# A nanobody against a Lactobacillus DUF2087 protein

The target is a DUF2087 domain-containing protein from Lactobacillus, and the binder is a 121-residue nanobody (VHH).

Target sequence: MRYIDADGVVKVWPGKAKNRLLILKYLATKFEPTKKYSEQEVNLTLMHFVSDYVTRRRDLIENHFLNRTDDGRIYWLNEANRVKD

Starting nanobody: EVQLVESGGGVVQPGGSLRLSCAASGFTFKNHLMSWVRQAPGKGPEWVSSINTDSGATLYADSVKGRFTISRDNSKNTLYLQMNSLRPEDTALYYCARDLTLSQLENFDYSSQGTLVTVSS

Predicted structure:
Amino acid sequence: MRYIDADGVVKVWPGKAKNRLLILKYLATKFEPTKKYSEQEVNLTLMHFVSDYVTRRRDLIENHFLNRTDDGRIYWLNEANRVKD
Amino acid sequence: EVQLVESGGGVVQPGGSLRLSCAASGFTFKNHLMSWVRQAPGKGPEWVSSINTDSGATLYADSVKGRFTISRDNSKNTLYLQMNSLRPEDTALYYCARDLTLSQLENFDYSSQGTLVTVSS
């Protein structure tokens, strides 16, 4: 994929929404099923693959790849989206 | 062989500053996310800060945010931690780590000696 380099790092944020969803699906694969994460743990996981991890974390929530509590203290993978790999 | 050598620790009064260094060899330093981990007496390892490969992203534990600054110089294969406004609770052995994940923190490999920071009056 031209947006992701050989080391798995996202180099380009696509202009089209469908390509953005593919990147978000890729980032979601980096989270373990059934594991619960703090916000900082989500950030650390993402920063291996993106520099703008705060924006991508928000995108993952808004596009239903991740769930979180209302207070933002706990995050977890939305299993429905993971199963459709 | 991967080698990480920490230095720059010492004894400092509360409110003081120290700058830690980590010299890396045996791998392509610029291609790896680098982290600082510390271990206080009687406690398990605690993640402190991480920096990505191009220094475009940094992340800090809440306990050090605003006081510590992580940086790297890829031309010198060196990782840094500038520690300001030091507090007694910052007293710990400090280690650098390559490609740290949360799973690796649970089973942290103490392959280096670390560098000791003691904050006391």

Numbering is sequential along each chain, with no antibody scheme applied. Every structure and binding outcome here is computed, not measured.

The site centres on a helical stretch of the target. Binder Leu59 lies against target Asn43, Leu44, Met47 and Tyr53, while binder Leu33, Ser50, Ala57 and Leu102 cover the surrounding surface. Backbone hydrogen bonds join binder Thr58, Tyr60 and Leu100 to target Tyr53, Gln40 and His48, respectively, and binder Asn52 hydrogen-bonds to target Ser51.

Each trial mutates the baseline, the best design so far, and is compared with it. Mutations carry forward only when they set a new baseline.

## Binder positions 57 and 59, around target Tyr53

Trial 1. With A57I installed, the nanobody is predicted to be a far inferior binder. Binder Ala57 fits against target Ser51 and Tyr53, whereas the isoleucine variant cannot be placed reliably on the target. A side chain that branches next to the backbone may crowd this close approach.

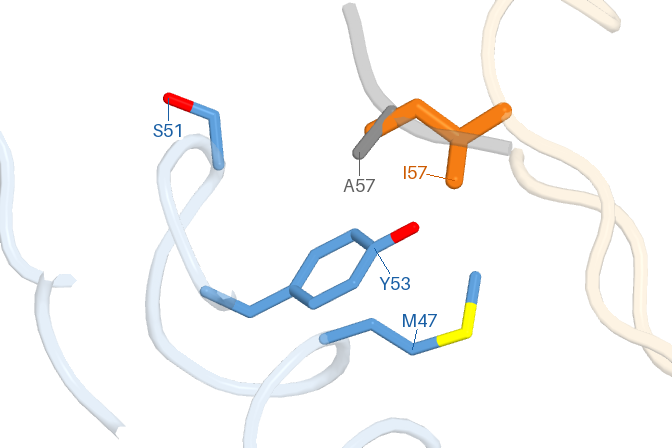
A57I beside target Met47, Ser51 and Tyr53, with the old side chain in gray, the new one in orange and target residues in blue. Only one of the repeated predictions is pictured each time, with dashes for its possible hydrogen bonds; the discussion ignores those that don't recur across predictions.

Trial 2. Carrying L59I, the binder is impaired in modelled binding relative to the baseline. Isoleucine keeps target Asn43, Met47 and Tyr53 and reaches Gln40, but loses Leu44. The two side chains match in size and are both hydrophobic, so shape is the likely difference.

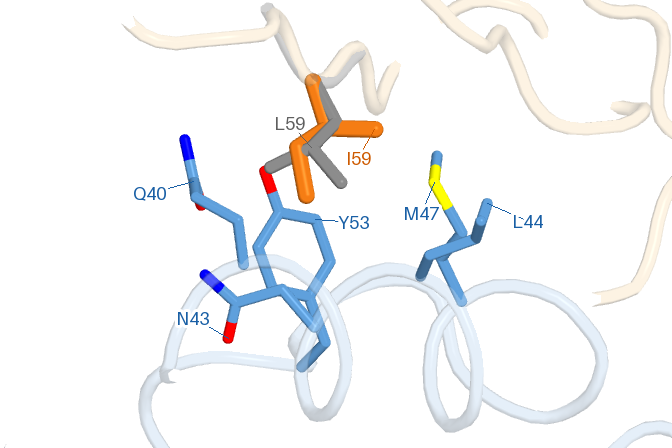
L59I with target Gln40, Asn43, Leu44, Met47 and Tyr53.

Trial 3. L59R+L100S+L102V+S103D leaves the nanobody a much weaker predicted binder. No dependable pose emerges. The set replaces leucines that all contact the target, including binder Leu102 against target Glu41 and Leu44, and puts a charge at the largely hydrophobic position 59. Lost packing is plausible, though no single mutation can be blamed.

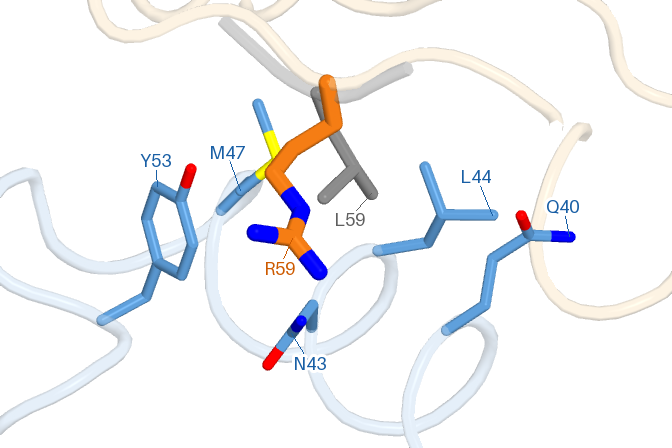
L59R among target Gln40, Asn43, Leu44, Met47 and Tyr53.

Trial 4. Introducing D54N+A57Y+L59N+T101W sharply decreases computed affinity. Binder Asp54 and Thr101 only graze target Ser51 and His48 in the baseline, while binder Ala57 and Leu59 are well engaged. Added bulk at 57 and polarity at 59 are therefore suspects, but the variant's placement is too uncertain to tell.

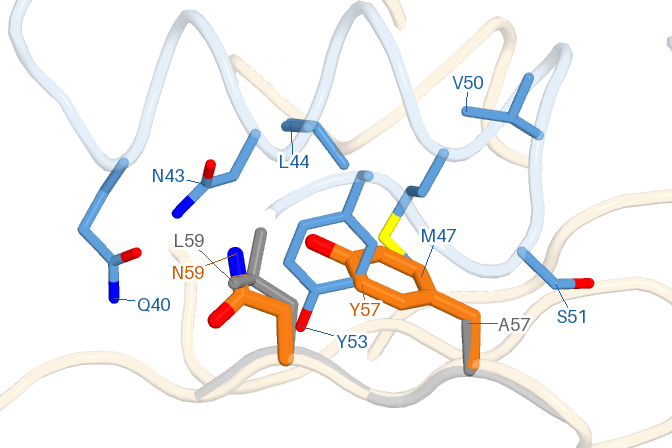
A57Y and L59N laid onto the baseline pose, near target Leu44, Met47, Ser51 and Tyr53.

Trial 5. With A57Y installed alone, the nanobody is expected to be an inferior binder. Tyrosine retains contact with target Ser51 and Tyr53 and adds Asp52, and binder Thr101 settles against target His48. However, the hydrogen bond from binder Asn52 to target Ser51 disappears. The ring seems to fit only by shifting its neighbours.

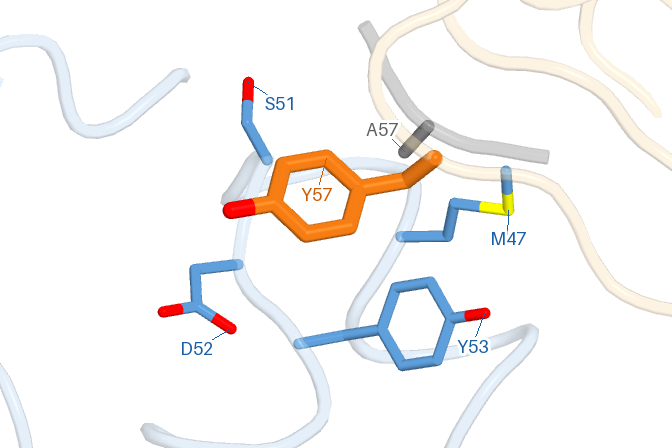
A57Y with target Met47, Ser51, Asp52 and Tyr53.

Trial 6. Carrying A57S, the binder is essentially unchanged in predicted binding. Serine stays against target Ser51 and hydrogen-bonds to its backbone, but gives up Tyr53. Binder Asn52 moves its hydrogen bond from target Ser51 to the Met47 backbone, and binder Trp47 meets target Leu44. These exchanges appear to cancel, and the baseline keeps Ala57.

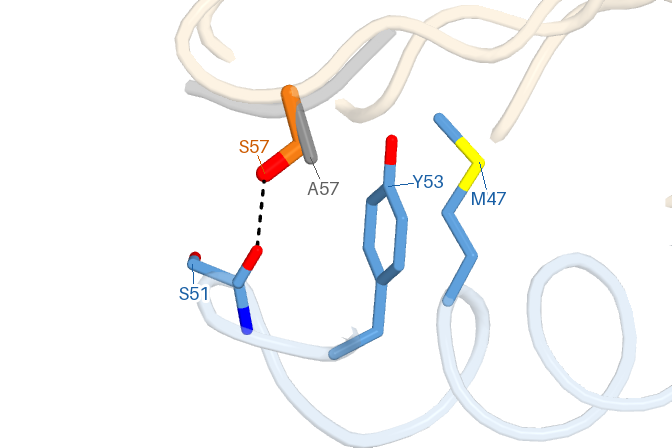
A57S beside target Met47, Ser51 and Tyr53.

## The helix face at target Leu44, Met47 and His48

Trial 7. S50I leaves the nanobody about as good a binder in the prediction. Binder Ser50 touches target Met47, and isoleucine extends that contact to Leu44. There seems to be room for a larger hydrophobic group but little reward for it, so serine stays.

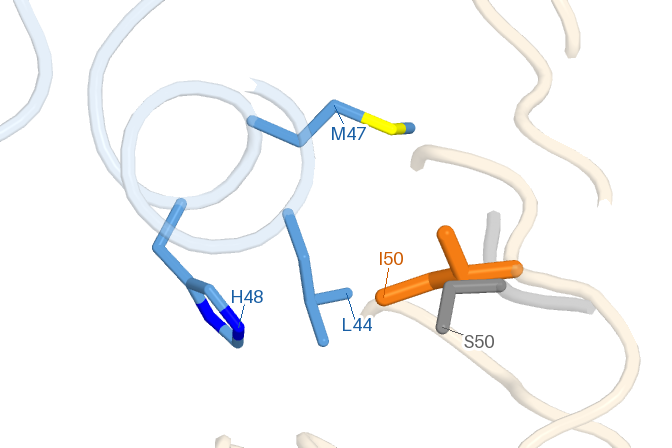
S50I facing target Leu44, Met47 and His48.

Trial 8. Introducing L100N decreases the expected affinity. Binder Leu100 makes a backbone hydrogen bond to target His48, and the variant has no trustworthy pose. Asparagine could in principle make the same bond, so the contacts do not explain the loss. A polar side chain might alter the loop's conformation.

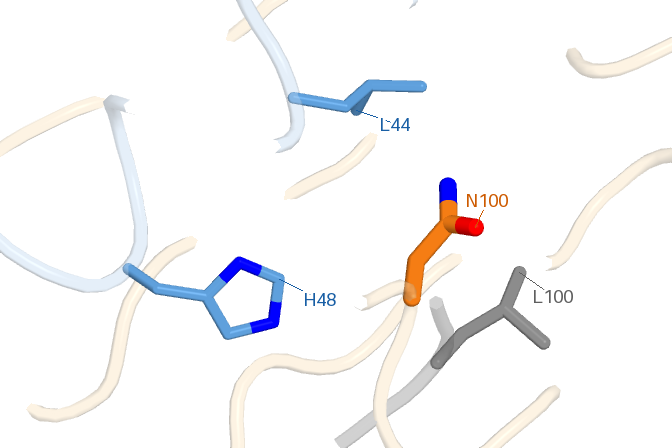
L100N near target Leu44 and His48.

Trial 9. With L33F installed, the nanobody is modelled as an inferior binder. Phenylalanine keeps the leucine's contacts with target Met47 and His48 and adds Leu44, which binder Trp47 now also touches. These gains do not account for the decline, although a rigid ring may sit less comfortably against the helix.

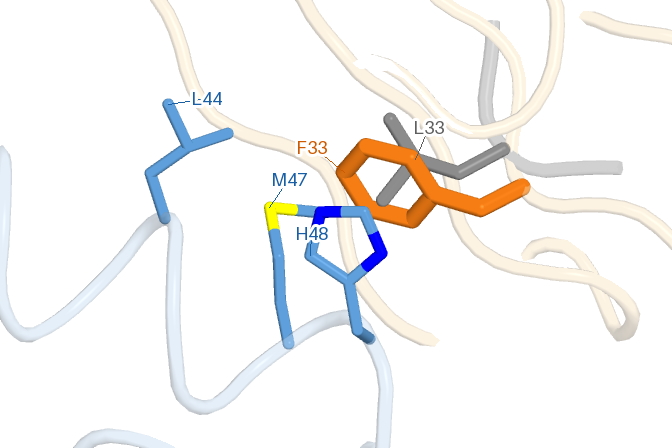
L33F against target Leu44, Met47 and His48.

## Binder positions 31 and 32 in CDR1

Trial 10. Carrying H32K, the binder is about level with the baseline in computed binding. Neither histidine nor lysine makes a lasting target contact from this position in the first binding loop, which probably explains the indifference. Binder His32 is retained.

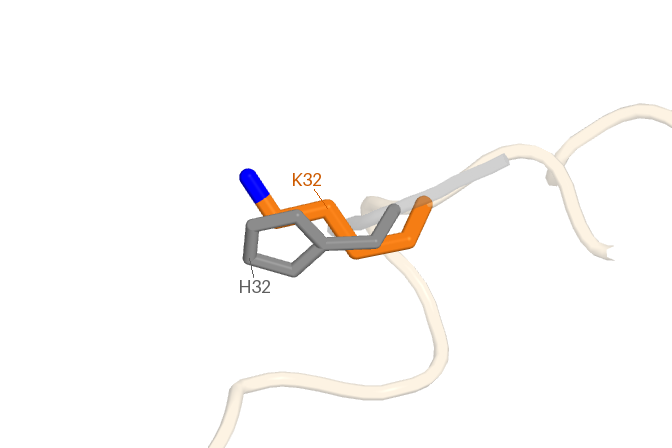
H32K, with no target residue close enough to be drawn.

Trial 11. N31R leaves the nanobody a stronger predicted binder. Binder Asn31 has no stable partner, whereas arginine forms a salt bridge with target Asp7. Its length and positive charge appear to extend the interface to an acidic loop outside the helical site. N31R enters the baseline.

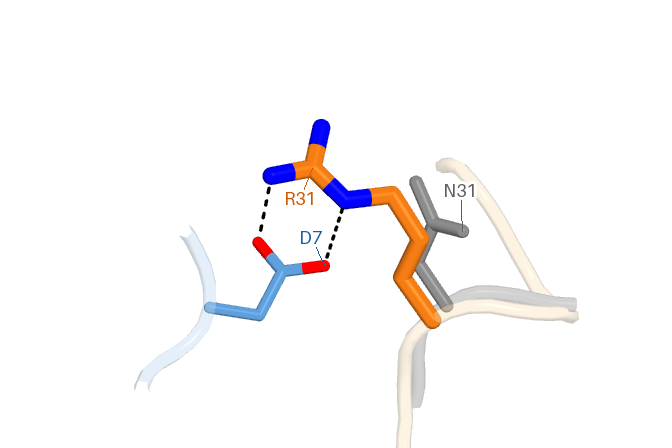
N31R with target Asp7.

## CDR3 and the centre of the interface

Trial 12. Introducing D99L decreases modelled affinity. Binder Asp99, in the third binding loop, only brushes target His48, and leucine does little more against Leu44 and His48. Nearby, binder Leu100 loses its backbone hydrogen bond to target His48, and binder Leu102 moves from target Glu41 and Leu44 to His48 and Phe49. The cost may come from the loop rearranging in this sequence context.

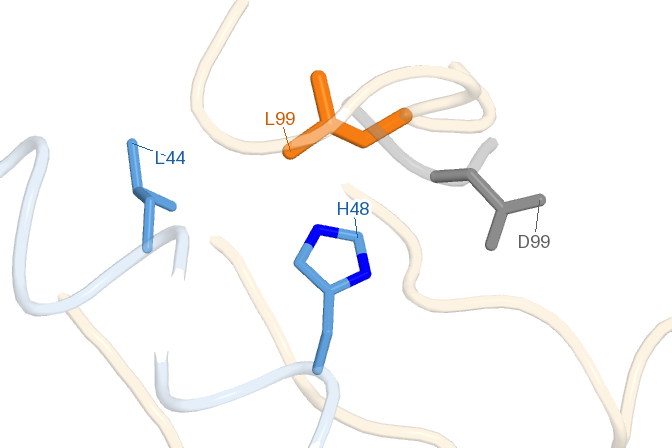
D99L near target Leu44 and His48.

Trial 13. With L59T installed, the nanobody is predicted to bind far more weakly. In the current baseline, binder Leu59 spans target Gln40, Asn43, Leu44, Met47 and Tyr53, but threonine reaches only Met47. Shorter, more polar and branched like isoleucine, it apparently cannot cover this patch.

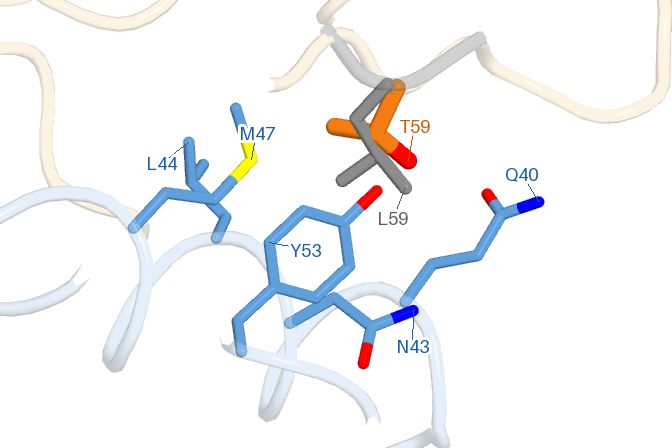
L59T with target Gln40, Asn43, Leu44, Met47 and Tyr53.

Trial 14. Carrying S50R+N52S+L59W+D99R, the binder is severely impaired in computed binding. It finds no reliable pose. Large cationic residues replace small ones beside target Met47 and His48, tryptophan replaces binder Leu59, and the asparagine that bonds to target Ser51 is gone. Crowding and buried charge are both plausible, but the mutations' effects cannot be separated.

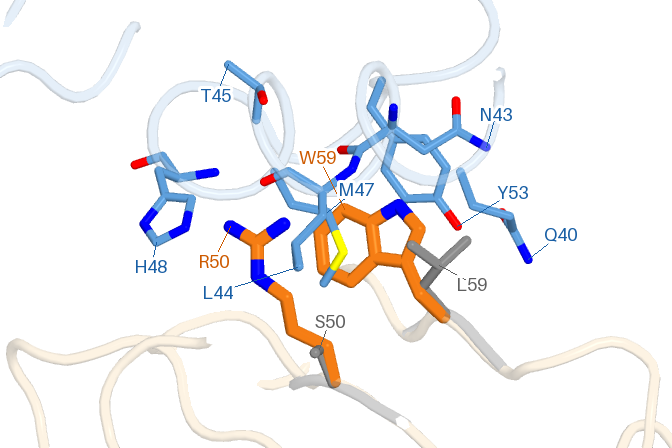
L59W and S50R laid onto the baseline pose, near target Leu44, Met47, His48 and Tyr53.

Trial 15. S55G+D99L+L100F+Q104E leaves the nanobody a stronger binder in the prediction. Binder Leu99 now makes a backbone hydrogen bond to target His48. Binder Phe100 preserves its own position's backbone bond to that histidine and lays its ring against target His48 and Phe49. Binder positions 55 and 104 have no persistent target contact before or after.

Since D99L alone is unfavorable, its effect seems to depend on the accompanying mutations, and the gain cannot be assigned to any one of them. All four enter the baseline.

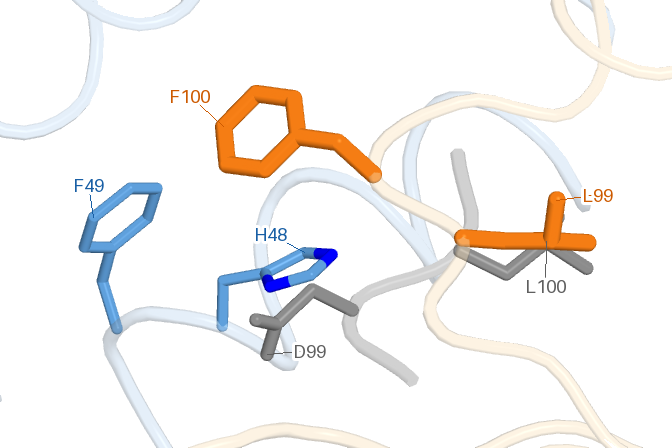
L100F and D99L with target His48 and Phe49.

## Binder positions 53 and 100

Trial 16. Introducing T53R increases predicted affinity. Binder Thr53 has no consistent target contact, while arginine forms salt bridges with target Asp5 and Asp7 and rests against Val9. A charged tip on a long aliphatic stem plausibly suits this mix of acidic and hydrophobic residues. T53R joins the baseline.

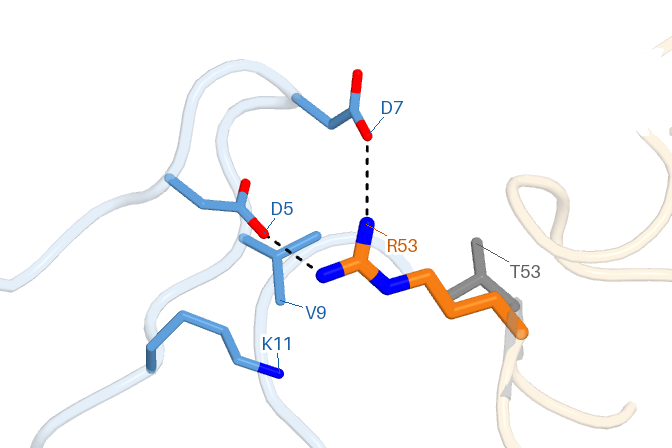
T53R with target Asp5, Asp7, Val9 and Lys11.

Trial 17. With F100L installed, the nanobody is expected to be a roughly equivalent binder. Restoring leucine removes the ring's packing against target His48 and Phe49 but preserves the backbone hydrogen bond to His48. The ring thus looks dispensable here, which cautions against crediting it for the gain in trial 15. The baseline keeps Phe100.

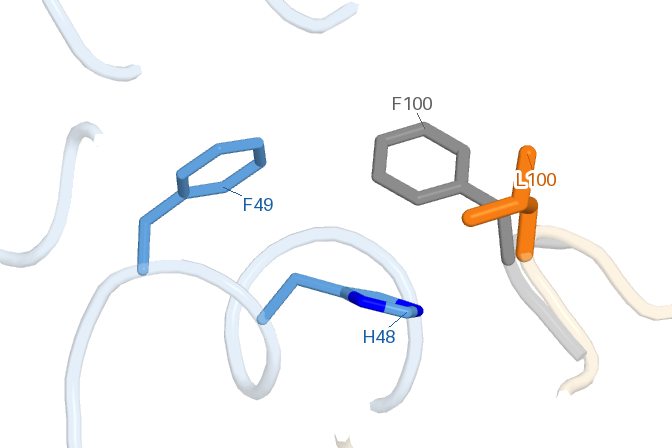
F100L beside target His48 and Phe49.

## The whole interface

The best design is the baseline set in trial 16, N31R+T53R+S55G+D99L+L100F+Q104E. It is predicted to bind far better than the starting nanobody, and its interface is modelled with confidence.

Final sequence: EVQLVESGGGVVQPGGSLRLSCAASGFTFKRHLMSWVRQAPGKGPEWVSSINRDGGATLYADSVKGRFTISRDNSKNTLYLQMNSLRPEDTALYYCARLFTLSELENFDYSSQGTLVTVSS

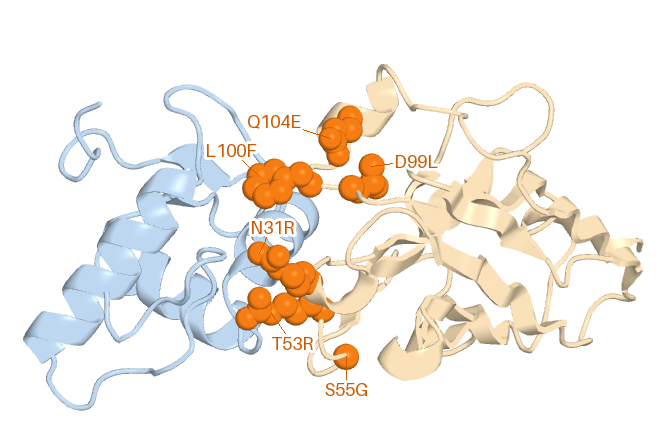
The final complex, with the target in pale blue, the binder in pale orange and side chains that differ from the start as orange spheres.

At the centre, the predictions favor leucine at binder position 59, spread across target Gln40, Asn43, Leu44, Met47 and Tyr53. Binder position 57 suits a small residue, alanine or serine, and position 33 prefers leucine to phenylalanine. Backbone hydrogen bonds frame this core, running from binder Thr58 and Tyr60 to target Tyr53 and Gln40, and from binder positions 99 and 100 to target His48. Binder position 100 accepts either leucine or phenylalanine, while leucine at 99 is supported only in combination.

At the edge, the predictions favor arginines at binder positions 31 and 53, within reach of the target loop bearing Asp5 and Asp7. Placement appears to matter, since a lysine without a partner at binder position 32 adds nothing.

The binder changes to avoid are isoleucine or tyrosine at 57, asparagine at 100, and replacement of Leu59, even by isoleucine. Overall, the predictions favor keeping the close hydrophobic fit on the helix and adding charge pairs at the acidic loop.